A minibinder against a RelE-like toxin, one step at a time

Let's begin with a tyrosine. It sits on a strand of our target, offering an aromatic ring and a hydroxyl group in a site rich in leucines. That target is the RelE-like cytotoxic translational repressor of a toxin-antitoxin stability system from Pseudomonadota, and our binder is a helical protein of 82 residues. All the structures and binding effects here are predictions; nothing has been measured.

Here is the target: MPELFQWITLLPMQTVAELPEYIRTADKLLSAEERQDIIRYLAEHPKDGDLMEGTGGVRKLRWRRGGQGKSGGVRVIYYFHDDAMPLYLLTLFAKGDRANLSKAERNELAGLTTLLVKAWRGKRA

And here is the starting binder: MFENIVLRLVAEIAYLAYAKKNGPKGYVREALLKEIIDDPESETARELMKIYREYKEGKISEEEFFEKLTEAAEKFEKKIDQ

A model of the two together, with the target as the first chain:
């Protein structure tokens, strides 16, 4: 059985996995309801975030926070490859953060996401 | 923030490599990732990043990279299974 925390549904939905940096950031920036809303949305719409060029599938989704008094929305940084592996929620950027990665950072992510896919599938080449 | 993403991706990769050999064990994943968050300079965190640097520098092959990550995760499992 995969170690995924979602079980398979009858609808064609993408499994979503939260990485710990995302969890810590989401606990600070989002309500529990907003956290679940993001998971549900991306499970249904994994390709809706803007592809960050040169990263091999890292995407940025702008998300409006509910509630007055929050500084604008957040940007959800996630990795989506295909429906055979989990969509990985990597981190959040809040208003005032730089949401853009440098070319060097994008290149490093591309290498890491390639290794992540290989680890998931068990291939080495 | 970017170094945190790198370390945490390497840790996830290490767990996946471990799970392929040993079968999935959610408590190992949760403990490993928690260790990396709580102490990014822990022995385990430093070992994972050393293996990743060696791979990036071309000192070890991709196959050796995954093997060393698996061994690091197995070593961590033994520590938490006391």
């Amino acid at each position: 059985m995969p170690e995924l925390f979602q079980w398979i549904t009858l609808l064609p939905m993408q499994t979503v996995a939260e990485l710990p940096e995302y969890i810590r950031t989401a606990d600070k920036l989002l309500s529990a309801e907003e956290r679940q809303d993001i998971i549900r949305y991306l499970a249904e719409h994994p390709k809706d975030g803007d592809l960050m060029e040169g990263t091999g599938g890292v995407r940025k989704l702008r998300w409006r926070r509910g509630g007055q008094g929050k500084s604008g929305g957040v940007r959800v940084i996630y990795y989506f490859h295909d429906d055979a592996m989990p969509l990985y929620l990597l981190t959040l950027f809040a208003k005032g953060d730089r949401a853009n990665l440098s070319k060097a950072e994008r290149n490093e992510l591309a290498g890491l996401t390639t290794l992540l896919v290989k680890a998931w599938r068990g291939k080495r080449a | 923030m970017f170094e945190n993403i790198v370390l945490r991706l390497v840790a996830e990769i290490a767990y996946l490599a471990y799970a392929k050999k040993n079968g999935p064990k959610g408590y190992v994943r949760e403990a490993l990732l928690k260790e990396i968050i709580d102490d990014p300079e822990s022995e385990t965190a430093r070992e994972l990043m050393k293996i990743y640097r060696e791979y990036k520098e071309g000192k070890i092959s991709e196959e050796e990279f995954f093997e060393k990550l698996t061994e690091a995760a197995e070593k961590f499992e033994k520590k938490i299974d006391q």

Our tyrosine is the target's Tyr88. The binder's first helix runs past it and along the target helix that carries Leu112, Leu115 and Leu116. The binder's second helix meets target Pro20, while its third and fourth flank the leucine-bearing helix. Every substitution is made in the binder and judged against the parent sequence, meaning the best design so far.

Step 1. We start with Ile13→Trp and Pro24→Arg together. Ile13, on the first helix, rests against target Leu115 and Leu116; Pro24 is in a loop with no lasting target contact. Computed binding goes down sharply, and we keep the parent sequence. No reliable bound arrangement emerges. Tryptophan may be too bulky for that spot, but we cannot separate the two substitutions.

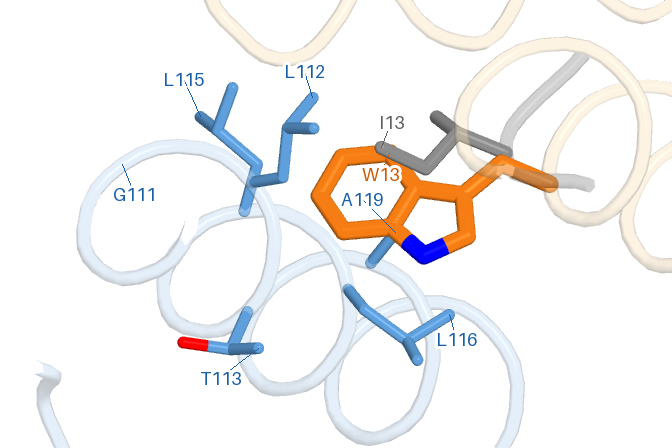
Binder Ile13→Trp, with the old side chain in gray, the new one in orange, and target residues including Leu112, Leu115 and Leu116 in blue. Throughout, dashed lines are the polar contacts of just the one model drawn; a bond that most other predictions lack is treated as absent in the text.

Step 2. Tyr55→Leu changes a third-helix residue that leans on target Leu115. The modelled interaction is about as strong as before, so the parent sequence stands. Leucine reaches the same partner, which suggests that this contact needs no aromatic ring.

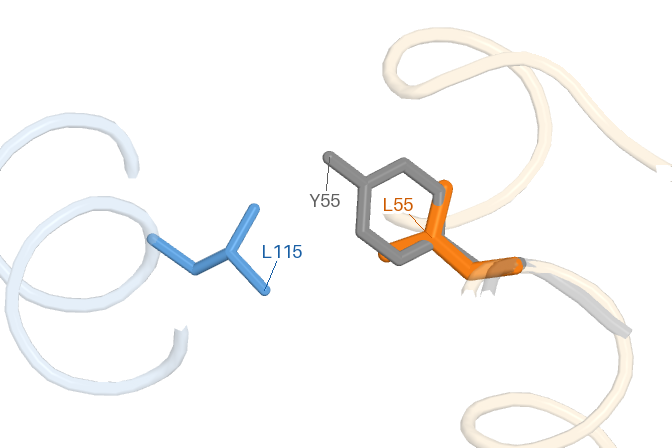
Binder Tyr55→Leu beside target Leu115.

Step 3. One turn back, we have Tyr52→Leu. This tyrosine lies against target Glu108 and Leu112 and hydrogen bonds to the glutamate. Computed binding holds level, and tyrosine stays. Leucine keeps only the Leu112 contact, so the hydrogen bond seems to add little, perhaps because water can satisfy the glutamate equally well.

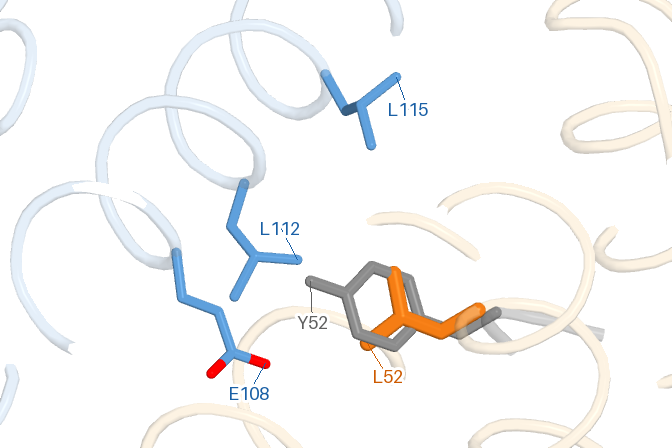
Binder Tyr52→Leu with target Glu108, Leu112 and Leu115.

Step 4. Glu63→Arg reverses a charge on the fourth helix, where the glutamate has no regular partner on the target. We see no real change in the modelled interaction and leave the substitution behind. Arginine only grazes Ala125, the target's last residue, probably too lightly to matter.

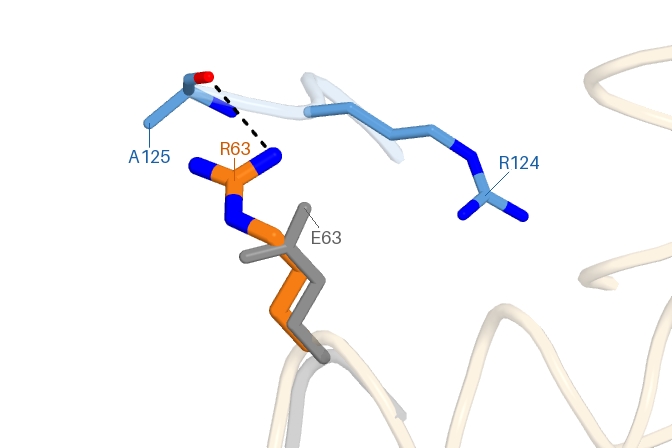
Binder Glu63→Arg near target Arg124 and Ala125.

Step 5. Glu63→Lys gives that same unengaged position a different positive side chain. Computed binding stays about where it was, and the parent sequence is retained. Lysine finds no lasting contact either, so the charge here appears unimportant.

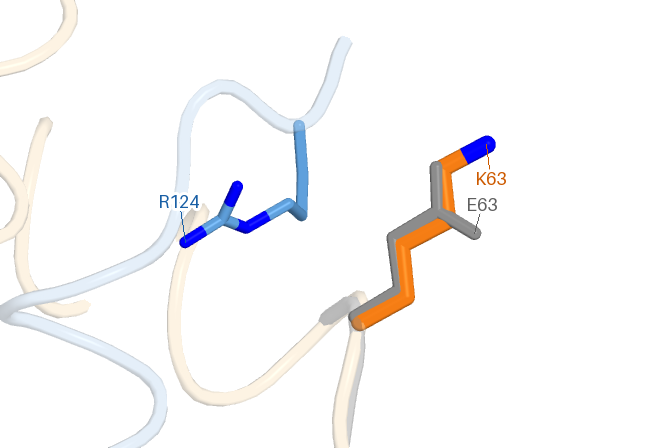
Binder Glu63→Lys with target Arg124.

Step 6. Next door, Glu62→Thr replaces a residue that touches target Leu115 and forms a salt bridge with target Lys118. The modelled interaction holds steady, and we keep glutamate. The shorter, neutral threonine merely brushes both partners. Salt bridges near solvent often yield little net energy, which may be why this one is dispensable.

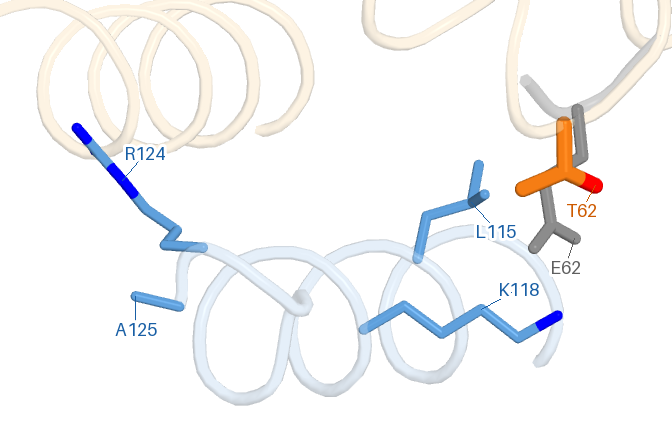
Binder Glu62→Thr with target Leu115, Lys118, Arg124 and Ala125.

Step 7. Glu63→Leu puts a hydrophobic side chain where glutamate makes no steady contact. Computed binding is essentially unchanged, as is our parent sequence. Leucine does settle against target Ala125, but a small contact at a chain end is probably worth little.

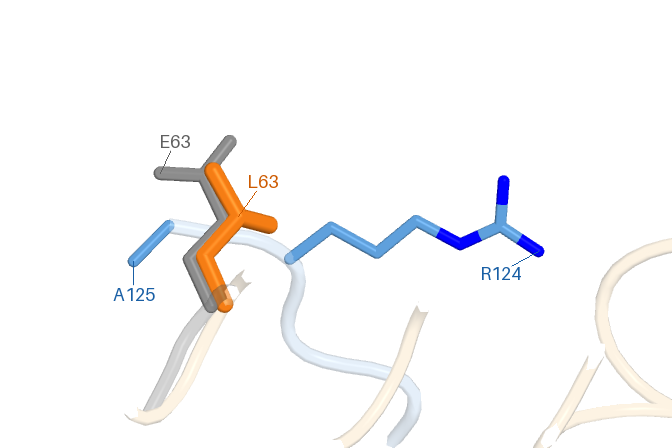
Binder Glu63→Leu near target Arg124 and Ala125.

Step 8. Back on the first helix, Tyr15→Asn removes a ring that has no consistent contact with the target. The modelled interaction gets neither stronger nor weaker, so tyrosine remains. Asparagine is equally unengaged, as we might expect outside the working interface.

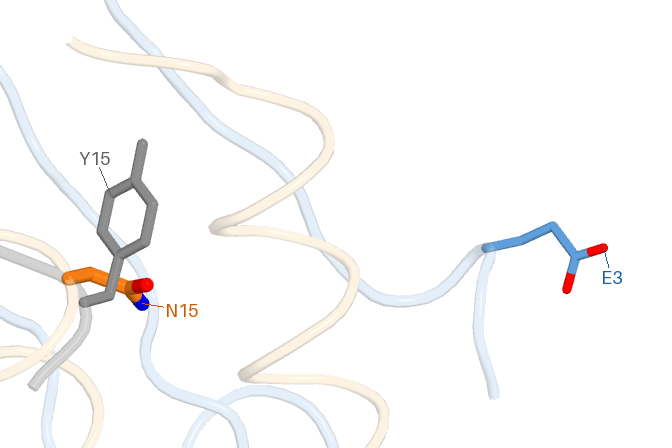
Binder Tyr15→Asn with target Glu3.

Step 9. Ala19→Gly takes a methyl group off the same helix, at a position without a steady target partner. Computed binding comes out about the same, and we keep alanine. Glycine gains no contact, although binder Lys20 now hydrogen bonds to the backbone of target Trp120. That bond may be minor, or offset by glycine's poor helix propensity.

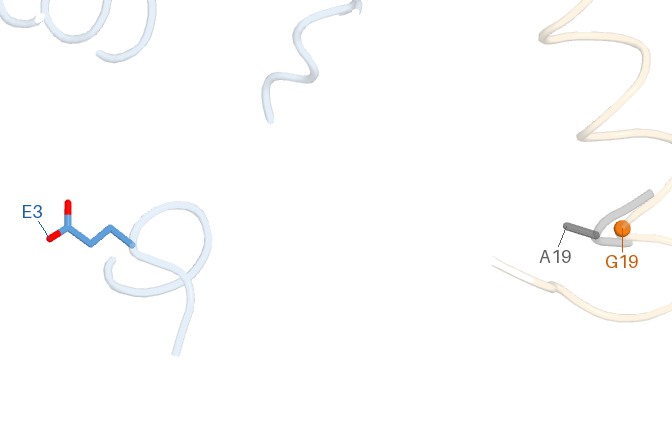
Binder Ala19→Gly with target Glu3.

Step 10. With Phe65→Ile, we change a fourth-helix residue that presses on target Leu115. There is no appreciable shift in the modelled interaction, and the parent sequence carries on. Isoleucine meets the same leucine, so a branched hydrocarbon apparently serves as well as the ring.

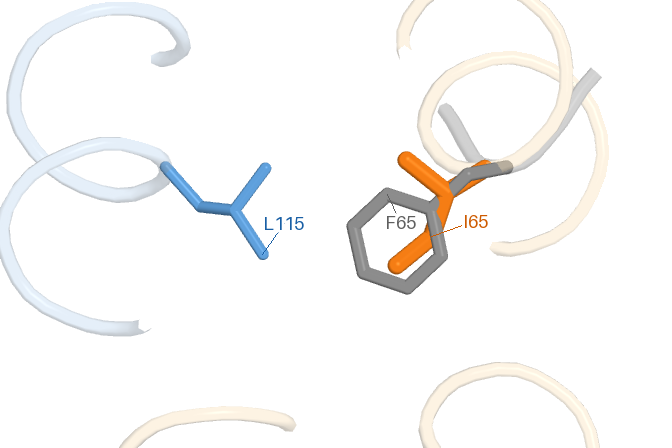
Binder Phe65→Ile beside target Leu115.

Step 11. Now take Phe2→Asn with Glu62→Tyr. Phe2 lies across target Glu105, Glu108 and Leu109, while Glu62 meets target Leu115 and pairs with Lys118. The modelled interaction gets weaker, and both substitutions are dropped. Asn2 only skims target Arg98 and Glu105, and Tyr62 rests on Lys118 without a salt bridge. Nearby contacts shift too, with binder Phe66 leaving target Leu115. Since step 6 tolerates losing the bridge, the missing phenylalanine ring is the likelier cause, though it is never tested alone.

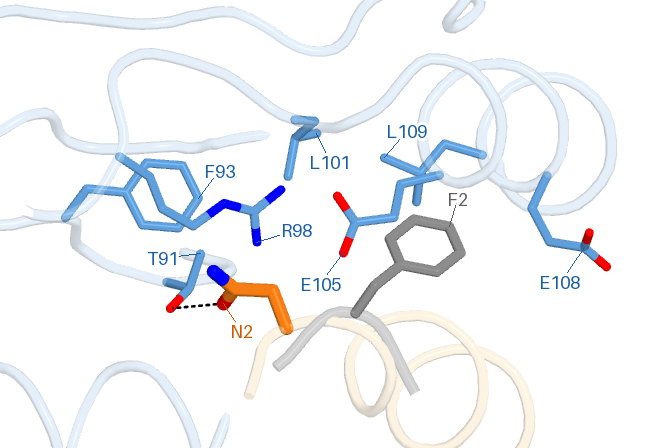
Binder Phe2→Asn among target residues including Arg98, Glu105, Glu108 and Leu109.

Step 12. Ile37→Gly removes a second-helix side chain that sits against target Pro20. Computed binding goes up, and this becomes the parent sequence. Glycine hardly reaches the proline, but binder Leu9 gains contact with target Leu19 and Leu90. Less bulk plausibly lets the first helix seat more closely on the target's strands. Binder Arg8 also loses its proximity to the like-charged target Arg24, although that happens in step 2 without benefit.

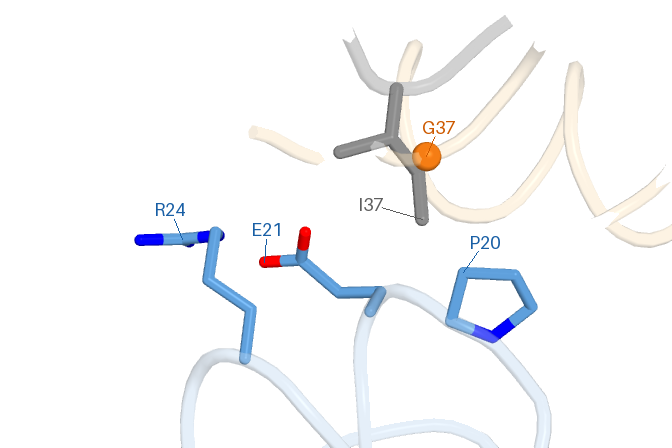
Binder Ile37→Gly with target Pro20, Glu21 and Arg24.

Step 13. Tyr52→Asp revisits the tyrosine that touches target Leu112 and hydrogen bonds to target Glu108. The modelled interaction is much the same, and the substitution is not kept. Aspartate loses those contacts and puts a negative charge near Glu108, while binder Val6 and Lys56 come to rest against that glutamate. They may compensate, or this position may simply contribute little.

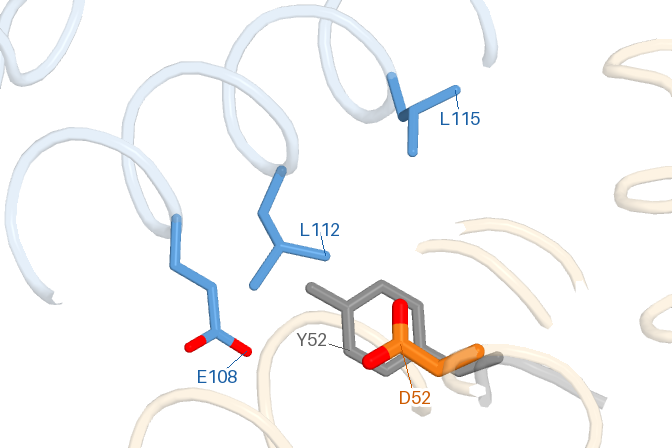
Binder Tyr52→Asp with target Glu108, Leu112 and Leu115.

Step 14. Met1→Ser comes together with Ile13→Glu. In the parent sequence, Met1 just brushes target Glu21 and Phe93, and Ile13 lies against target Leu115 and Leu116. The modelled interaction gets stronger, so we carry both forward. The backbone of Ser1 hydrogen bonds to Glu21. Glu13 keeps both leucines, reaches target Ala119 and hydrogen bonds to the Leu116 backbone. Binder Ile5 also gains target Leu19, Glu21 and Leu90, as binder Leu9 leaves Leu90. Glutamate's methylene groups may preserve the packing while its tip adds a polar contact, but neither substitution can claim the credit alone.

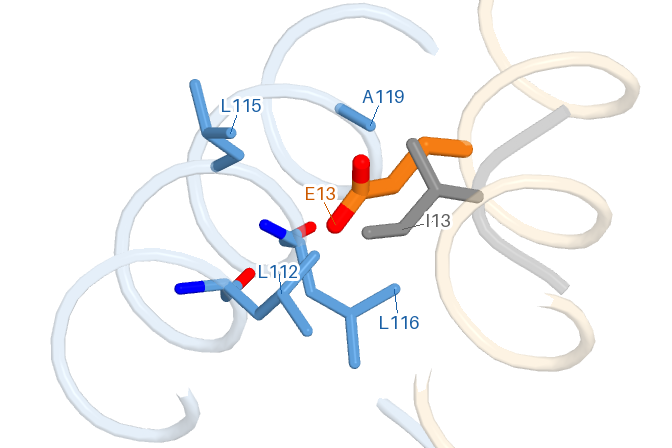
Binder Ile13→Glu with target Leu112, Leu115, Leu116 and Ala119.

Step 15. Glu12→Gln swaps an acid for an amide on the first helix. The glutamate hydrogen bonds to target Tyr88 and nestles against it and target Leu116. Computed binding goes down a long way, and glutamate stays. Glutamine makes the same contacts, so these do not explain the drop. A charged carboxylate may accept a stronger hydrogen bond from the tyrosine. The helix may also shift, since binder Ile5 and Leu9 both lose touch with target Leu19.

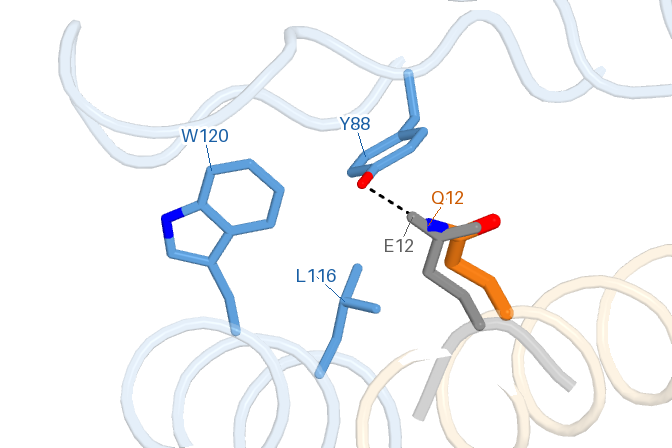
Binder Glu12→Gln with target Tyr88, Leu116 and Trp120.

Step 16. Consider Glu13→Trp with Gly37→Phe. Glu13 contacts target Leu115, Leu116 and Ala119, with its hydrogen bond to the Leu116 backbone, and Gly37 scarcely meets target Pro20. The modelled interaction gets much weaker, and we keep neither. There is no dependable complex to inspect. Crowding would fit steps 1 and 12, but either ring, or both, could be responsible.

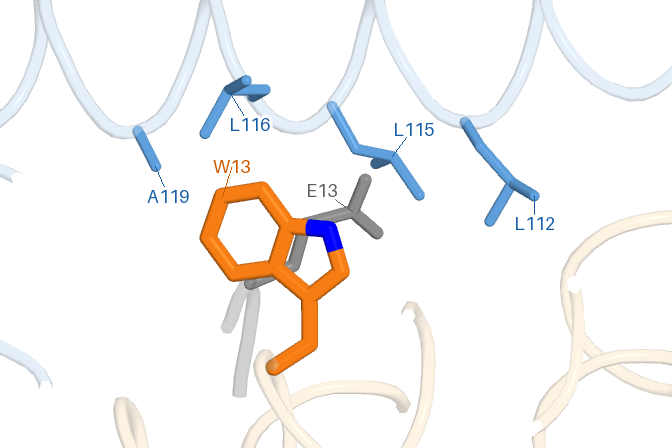
Binder Glu13→Trp with target Leu112, Leu115, Leu116 and Ala119.

Step 17. Arg8→Asp reverses a charge on the first helix, where arginine now lies against target Leu19 and Pro20. Computed binding goes up, giving us a new parent sequence. Aspartate keeps both contacts and hydrogen bonds to the backbone of target Glu21. Binder Asn4 also bonds to Glu21 and binder Leu33 meets Pro20, although some packing on target Leu19 and Ala119 is lost. A target helix begins here, and a short acidic side chain probably suits the free backbone NH groups at its start.

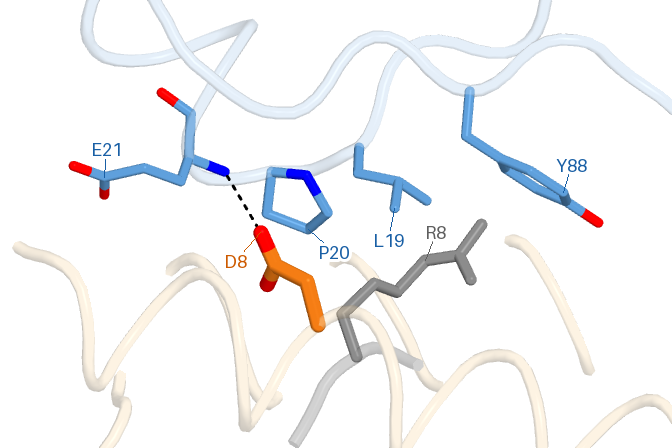
Binder Arg8→Asp with target Leu19, Pro20, Glu21 and Tyr88.

Step 18. Ala19→Val enlarges a first-helix residue that now lightly touches target Lys123. The modelled interaction stays about level, and alanine is retained. Valine and binder Leu16 both settle against the lysine, but contact with such a flexible side chain probably earns little.

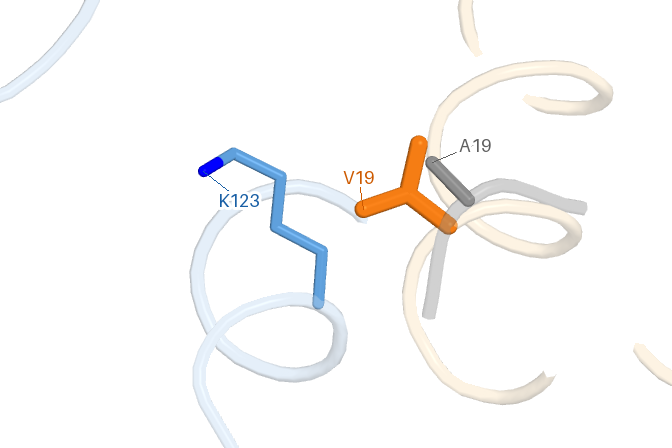
Binder Ala19→Val beside target Lys123.

The best design overall is therefore the one from step 17, carrying Met1→Ser, Arg8→Asp, Ile13→Glu and Ile37→Gly. Its computed binding is far above that of the start, and its interface is predicted with confidence.

Here is its sequence: SFENIVLDLVAEEAYLAYAKKNGPKGYVREALLKEIGDDPESETARELMKIYREYKEGKISEEEFFEKLTEAAEKFEKKIDQ

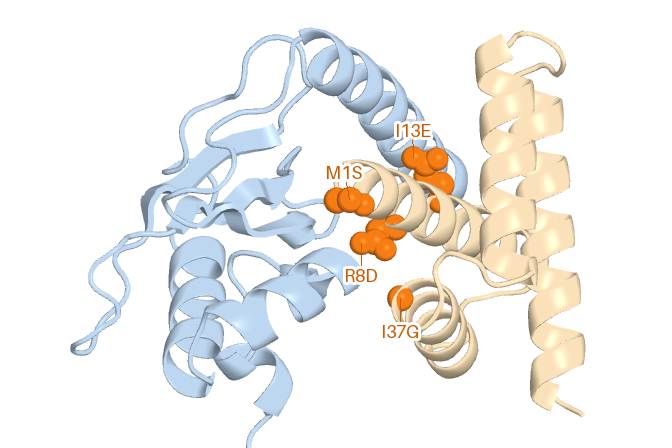
The whole final complex, with the target in pale blue, the binder in pale orange and the side chains that differ from the start as orange spheres.

So what does this target want? The predictions favor an interface carried by the binder's first helix, with acids in particular places: Glu12 facing target Tyr88, and Asp8 at the backbone of target Glu21. They favor Glu13 and Ser1 as a pair, and minimal bulk at binder position 37, near target Pro20. Hydrophobic contacts surround these polar ones. Binder Phe2 probably needs its large nonpolar side chain, while binder Ile5, Val6, Leu9 and Leu16, never varied here, cover target Leu90, Leu112 and Trp120.

Binder positions 15, 19, 52, 55, 62, 63 and 65 tolerate the single substitutions tried, even where a hydrogen bond or salt bridge disappears. What the predictions advise against is neutralizing Glu12 and, on the less certain evidence of paired substitutions, making position 2 small and polar or putting large rings at positions 13 and 37.